User: I have a nanobody designed against a bacterial acylphosphatase.

Target: MTATWQIVVHGLVQGVGFRAACVVEARRIGLAGWVRNRRDGTVEAIAHGEAEQLLALCEWMRQGPPGAQVSSCDVDRTWVAELPLKGFEQRASI

Starting binder: QVQLQESGGGLVQAGGSLRLSCAASGSLGEIKYAGWYRQAPGKQREFVAISNKRVIVYAGSVKGRFTISRDNAKNTVYLQMNSLEPEDTAVYYCNVHVDGRDYWGQGTQVTVSA

How does it sit?

Model: All structures and outcomes here are computed predictions, not assay results. Numbering is sequential along each chain, not an antibody scheme.

The binder's CDR2 residues Ile50 and Val57 rest against target Trp5 and Leu55, where a helix meets strands. Its Lys32, Arg54 and Lys63 form salt bridges with target Glu52, Glu59 and Asp74, respectively. Binder Tyr33 lies along the helix, while framework residues reach the strands and target Met1.

User: Before I order the binder with lysine 32 to serine, does that edit hurt binding?

Model: No, it is predicted to help, and this becomes the current lead. The CDR1 salt bridge to target Glu52 gives way to a faint touch, while binder Phe47 gains contact with target Asp76. That bridge seems dispensable, and a smaller residue may let the binder settle better.

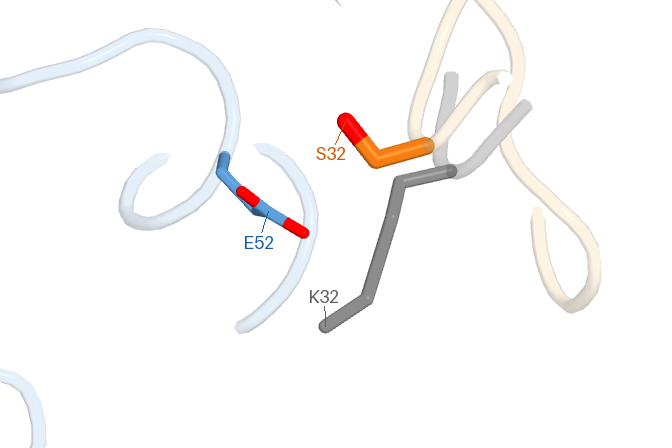
Lysine 32 to serine beside target Glu52, with the old side chain gray, the new one orange and target residues blue. These views use one predicted model apiece and draw its polar contacts as dashes; only those that persist from model to model count as bonds in the text.

User: My colleague thinks valine 57 to proline binds more poorly than the current lead. Is that so?

Model: Yes, far more poorly in the prediction. Valine nestles against target Trp5, Leu55, Cys58 and Val75, whereas the variant has no reliable placement. Proline probably distorts the backbone at this hydrophobic patch.

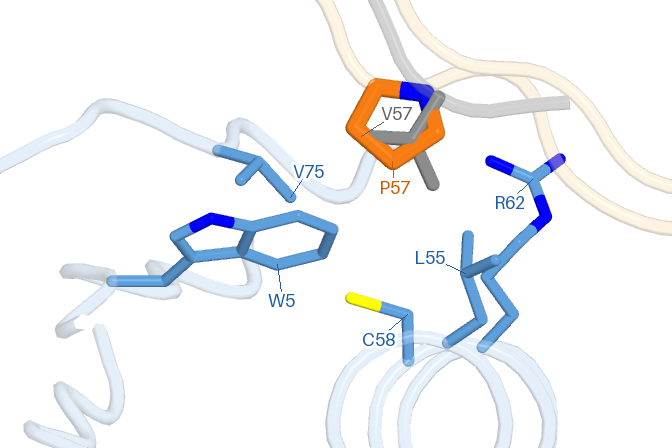
Valine 57 to proline, with target Trp5, Leu55, Cys58, Arg62 and Val75.

User: True or false: isoleucine 50 to arginine binds less tightly than the current lead.

Model: True, predicted binding falls sharply. Isoleucine's contacts with target Trp5 and Leu55 give way to an uncertain pose. A long, charged side chain likely fits badly against these nonpolar residues.

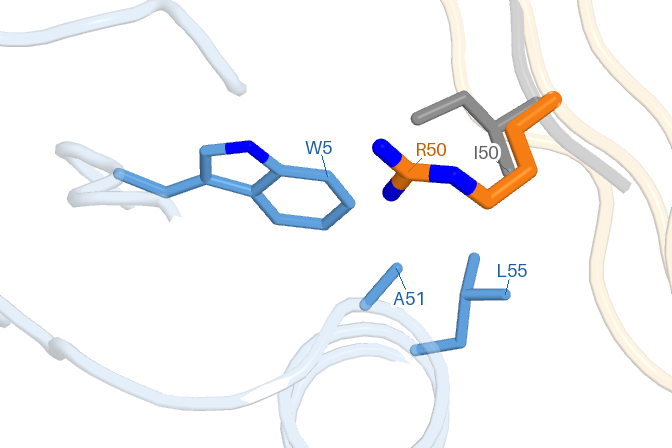
Isoleucine 50 to arginine, overlaid on the earlier pose, with target Trp5, Ala51 and Leu55.

User: Does valine 57 to proline together with asparagine 95 to aspartate leave binding unchanged?

Model: No, predicted binding drops steeply, with no dependable pose. Binder Asn95, in CDR3, only grazes target Met1 in the lead. The proline is damaging enough alone, so this step says little about aspartate.

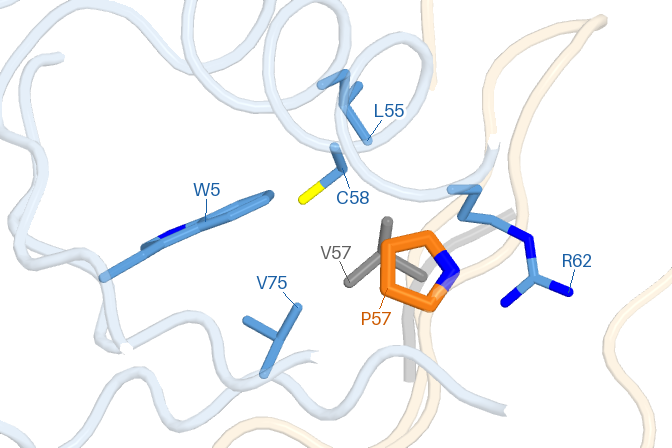
Valine 57 to proline, with target Trp5, Leu55, Cys58, Arg62 and Val75.

User: Any binding benefit from tyrosine 58 to tryptophan?

Model: None, it is a predicted liability. Either ring in this CDR2 position just brushes target Val75, so the extra bulk adds no packing. Binder Lys63 also loses a hydrogen bond to the backbone of target Cys73, perhaps through a small shift.

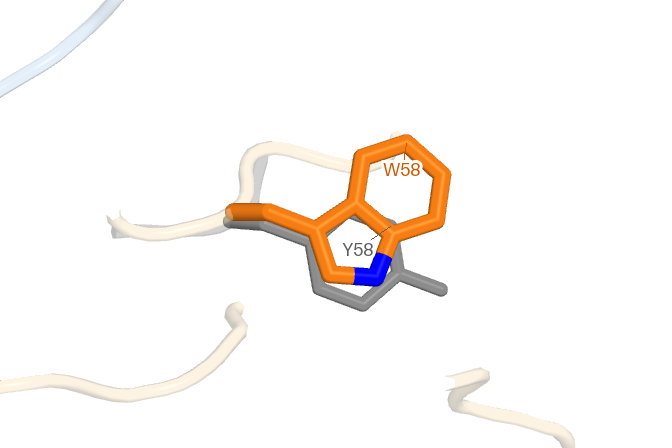
Tyrosine 58 to tryptophan, with no target residue near enough to draw.

User: Is valine 55 to isoleucine predicted to improve on the current lead?

Model: Yes, and it takes over as the lead. In the previous lead, this CDR2 valine packs only against target Leu55. Isoleucine also reaches target Cys58 and Glu59, suggesting that its extra carbon fills space along the helix.

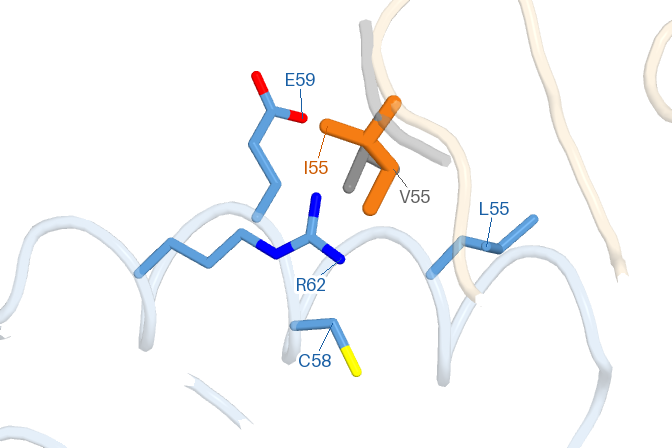
Valine 55 to isoleucine, with target Leu55, Cys58, Glu59 and Arg62.

User: Before I order arginine 54 to lysine, does it hurt binding?

Model: Yes, predicted binding suffers. Lysine keeps both the packing and the salt bridge with target Glu59. Elsewhere, binder Tyr33 gains target Leu55, and binder Lys63 loses its bond to target Cys73. Arginine's broader charged group may hold the glutamate better, though the contacts don't establish that.

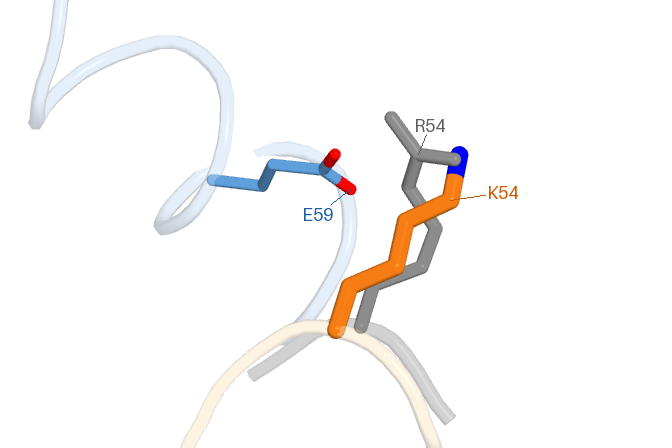
Arginine 54 to lysine beside target Glu59.

User: My colleague expects weaker binding from isoleucine 56 to glutamate plus aspartate 102 to valine. Do you agree?

Model: Yes, the model makes it much weaker and cannot place it reliably. In the lead, binder Ile56 hydrogen-bonds through its backbone to target Arg62, and CDR3's Asp102 bonds to the backbone of target Met1. Valine cannot make that side-chain bond, but either edit could be responsible.

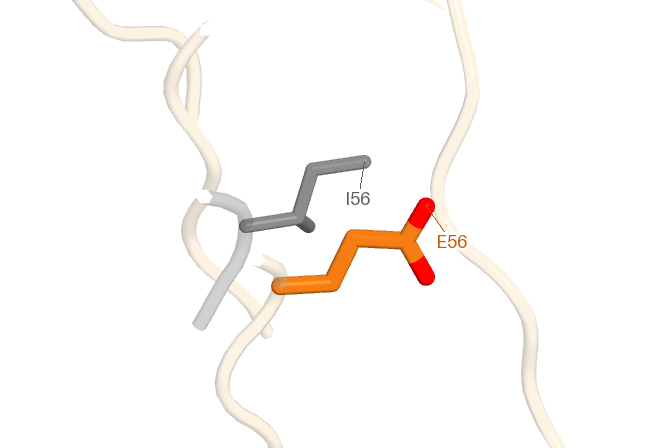
Isoleucine 56 to glutamate, with no target residue close enough to show.

User: True or false: isoleucine 56 to aspartate with valine 57 to leucine binds less tightly than the lead.

Model: True, by a wide predicted margin. Binder position 56 loses its backbone bond to target Arg62. Leucine keeps target Trp5 and Val75 but trades Leu55 for Cys58. Binder Asn52 gains a hydrogen bond to target Glu59, while binder Gly60 loses one to target Asp76. CDR2 seems to shift, though neither edit can be singled out.

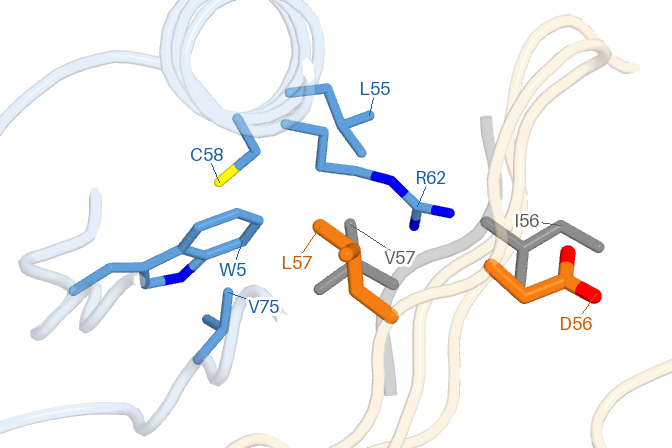
Valine 57 to leucine and isoleucine 56 to aspartate, with target Trp5, Leu55, Cys58, Arg62 and Val75.

User: Does tyrosine 33 to tryptophan leave binding unchanged?

Model: No, computed binding goes far down. The CDR1 tyrosine rests on target Ala51, while the variant has no trustworthy pose. The larger ring may not fit so close to the helix.

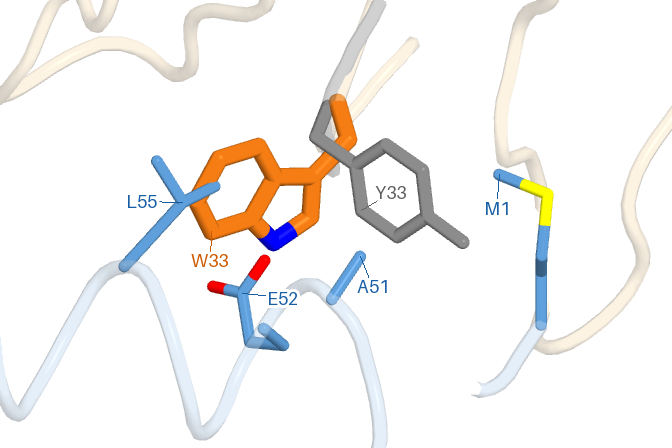
Tyrosine 33 to tryptophan, overlaid on the earlier pose, with target Met1, Ala51, Glu52 and Leu55.

User: Any benefit from isoleucine 55 to arginine plus alanine 59 to lysine?

Model: None, the pair is a severe predicted liability, leaving the pose uncertain. In the lead, binder Ile55 packs against target Leu55, Cys58 and Glu59, and binder Ala59 skims target Val75 and Asp76. Despite the nearby acids, added positive charge may not repay lost packing, but the edits' effects cannot be separated.

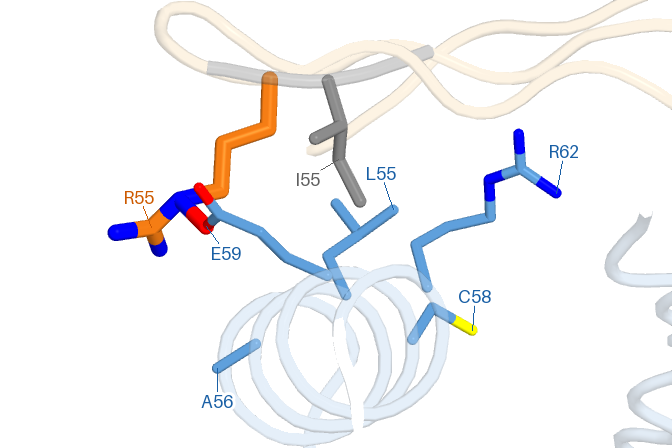
Isoleucine 55 to arginine, with target Leu55, Ala56, Cys58, Glu59 and Arg62.

User: Is isoleucine 50 to asparagine predicted to be an improvement?

Model: No, a large setback, with no credible pose to replace the packing on target Trp5 and Leu55. Both a small polar residue and a long charged one fare badly here, which points to a need for hydrophobicity.

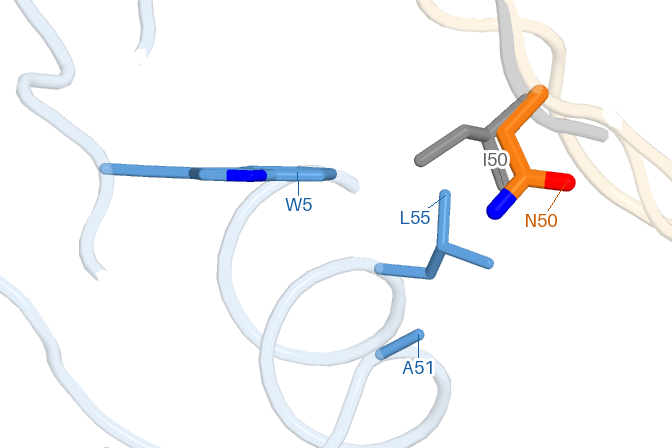
Isoleucine 50 to asparagine, overlaid on the earlier pose, with target Trp5, Ala51 and Leu55.

User: Before I order asparagine 52 to alanine, does it hurt binding?

Model: Yes, predicted binding suffers badly. This CDR2 asparagine lies against target Leu55, and the variant cannot be placed with confidence. That contact hardly explains so large a loss, so the amide may also support the loop's shape.

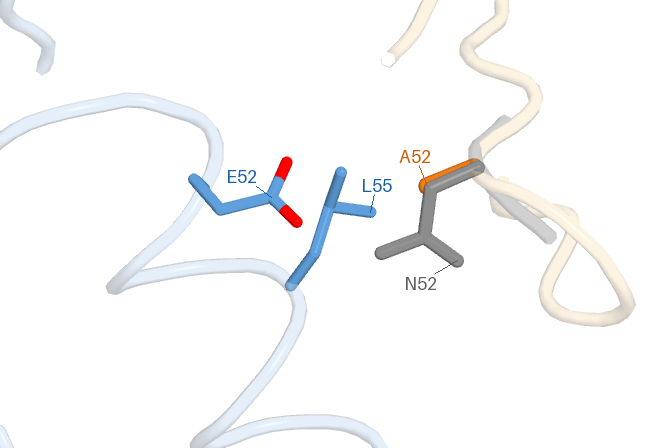
Asparagine 52 to alanine, overlaid on the earlier pose, with target Glu52 and Leu55.

User: My colleague thinks tyrosine 33 to glutamate with tyrosine 58 to tryptophan binds more poorly. Is that true?

Model: Yes, far more poorly in the model, with no settled pose. The tyrosines meet target Ala51 and, faintly, Val75. The tryptophan alone costs less on an earlier lead, so glutamate plausibly adds harm by replacing a ring with negative charge near target Glu52.

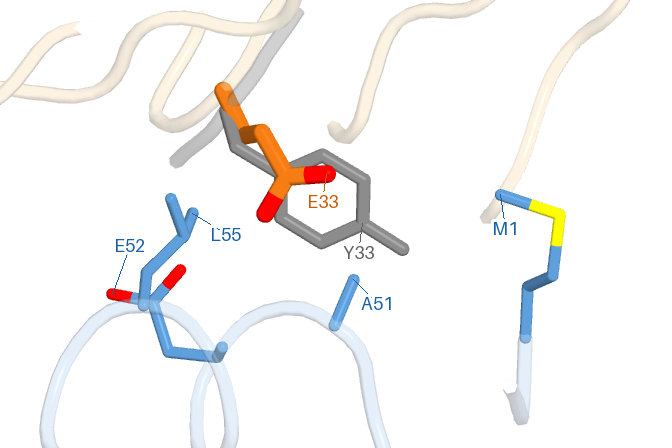
Tyrosine 33 to glutamate, overlaid on the earlier pose, with target Met1, Ala51, Glu52 and Leu55.

User: True or false: serine 32 to tyrosine with isoleucine 55 to valine binds less tightly than the lead.

Model: True, much less tightly as modelled, and the pose is unresolved. Valine reverses the edit that extends packing along the helix, but an earlier lead tolerates it and differs from this variant only at position 32. That implicates tyrosine, possibly too bulky where serine just grazes target Glu52.

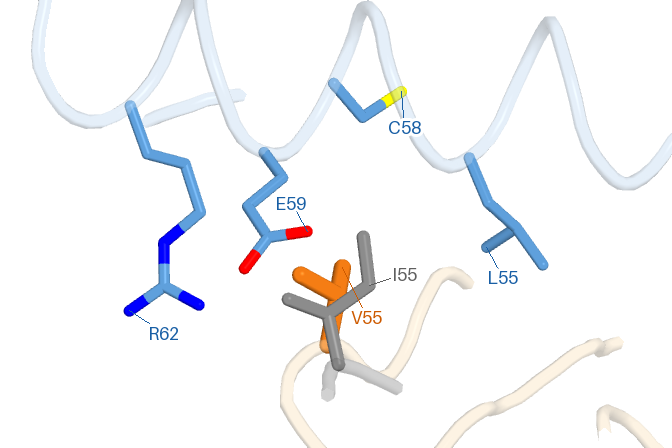
Isoleucine 55 to valine, with target Leu55, Cys58, Glu59 and Arg62.

User: Does asparagine 52 to aspartate leave binding unchanged?

Model: No, predicted binding plunges, and no convincing pose replaces the one touching target Leu55. Aspartate keeps the size but brings negative charge near target Glu52. Together with the alanine result, this suggests the neutral amide itself matters.

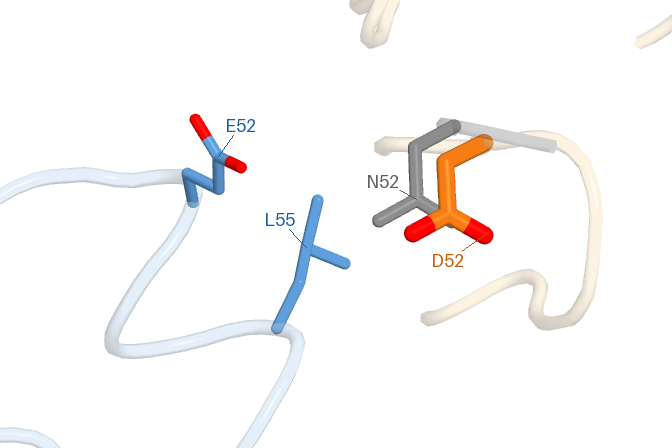
Asparagine 52 to aspartate, with target Glu52 and Leu55.

User: Any benefit from isoleucine 50 to leucine plus alanine 59 to leucine?

Model: Yes, a predicted benefit, and both carry forward into the new lead. Binder Leu50 keeps the packing on target Trp5 and Leu55, while binder Leu59 lightly touches target Thr78 as well as Val75 and Asp76. Binder Gln44 gains packing and a hydrogen bond at target Val80, and binder Tyr33 gains target Leu55. Binder Phe47 loses target Asp76 and Arg77, and binder Asn52 loses target Leu55. The interface seems to resettle, with neither edit earning sole credit.

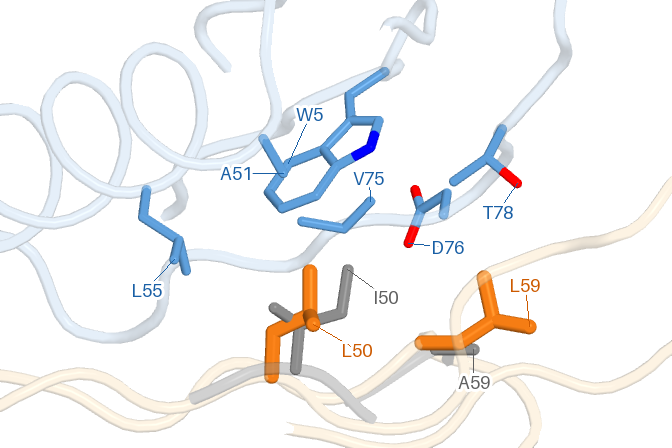
Isoleucine 50 to leucine and alanine 59 to leucine, with target Trp5, Ala51, Leu55, Val75, Asp76 and Thr78.

User: Is tyrosine 58 to isoleucine predicted to improve on the current lead?

Model: No, it is a step backward. Both residues make only slight contact with target Val75, so the contacts leave the loss unexplained. Since tryptophan also loses, tyrosine may serve the binder's own structure.

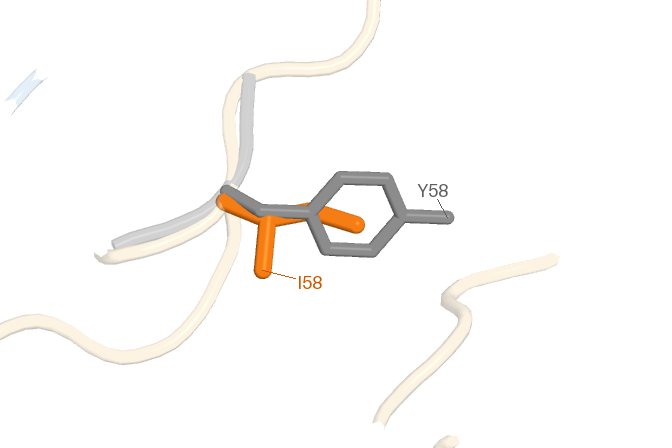
Tyrosine 58 to isoleucine, with no target residue within drawing range.

User: Which design is best overall, and what does this target want?

Model: The best carries lysine 32 to serine, isoleucine 50 to leucine, valine 55 to isoleucine and alanine 59 to leucine. It is predicted to bind far better than the start, with a confidently modelled interface.

Final binder: QVQLQESGGGLVQAGGSLRLSCAASGSLGEISYAGWYRQAPGKQREFVALSNKRIIVYLGSVKGRFTISRDNAKNTVYLQMNSLEPEDTAVYYCNVHVDGRDYWGQGTQVTVSA

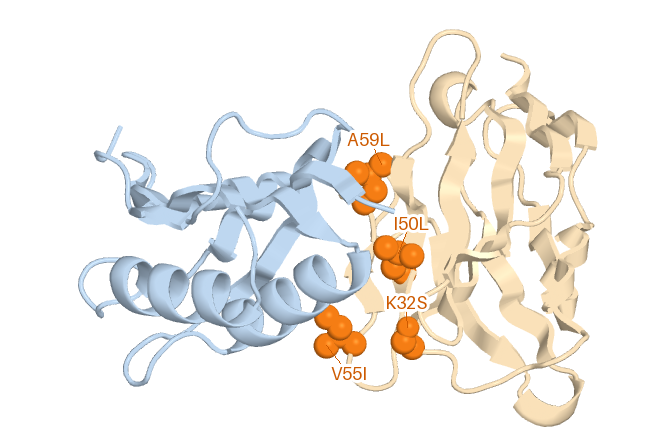
The final complex, with the target pale blue, the binder pale orange and side chains changed from the start as orange spheres.

The predictions favor aliphatic side chains at binder positions 50, 55 and 57, here leucine, isoleucine and valine, covering target Trp5, Leu55, Cys58 and Val75. Around them, they favor a small serine at binder position 32, tyrosines at 33 and 58, asparagine at 52 and arginine at 54, facing target Glu59. The best design also keeps backbone hydrogen bonds from binder Ile56 and Gly60 to target Arg62 and Val75, and framework packing from binder Phe47 on target Trp5.

They disfavor polar or charged residues at binder position 50, proline at 57, extra bulk at 32 or 33, and alanine or aspartate at 52. Acids at 56 and arginine at 55 are also suspect, though they appear only in paired edits.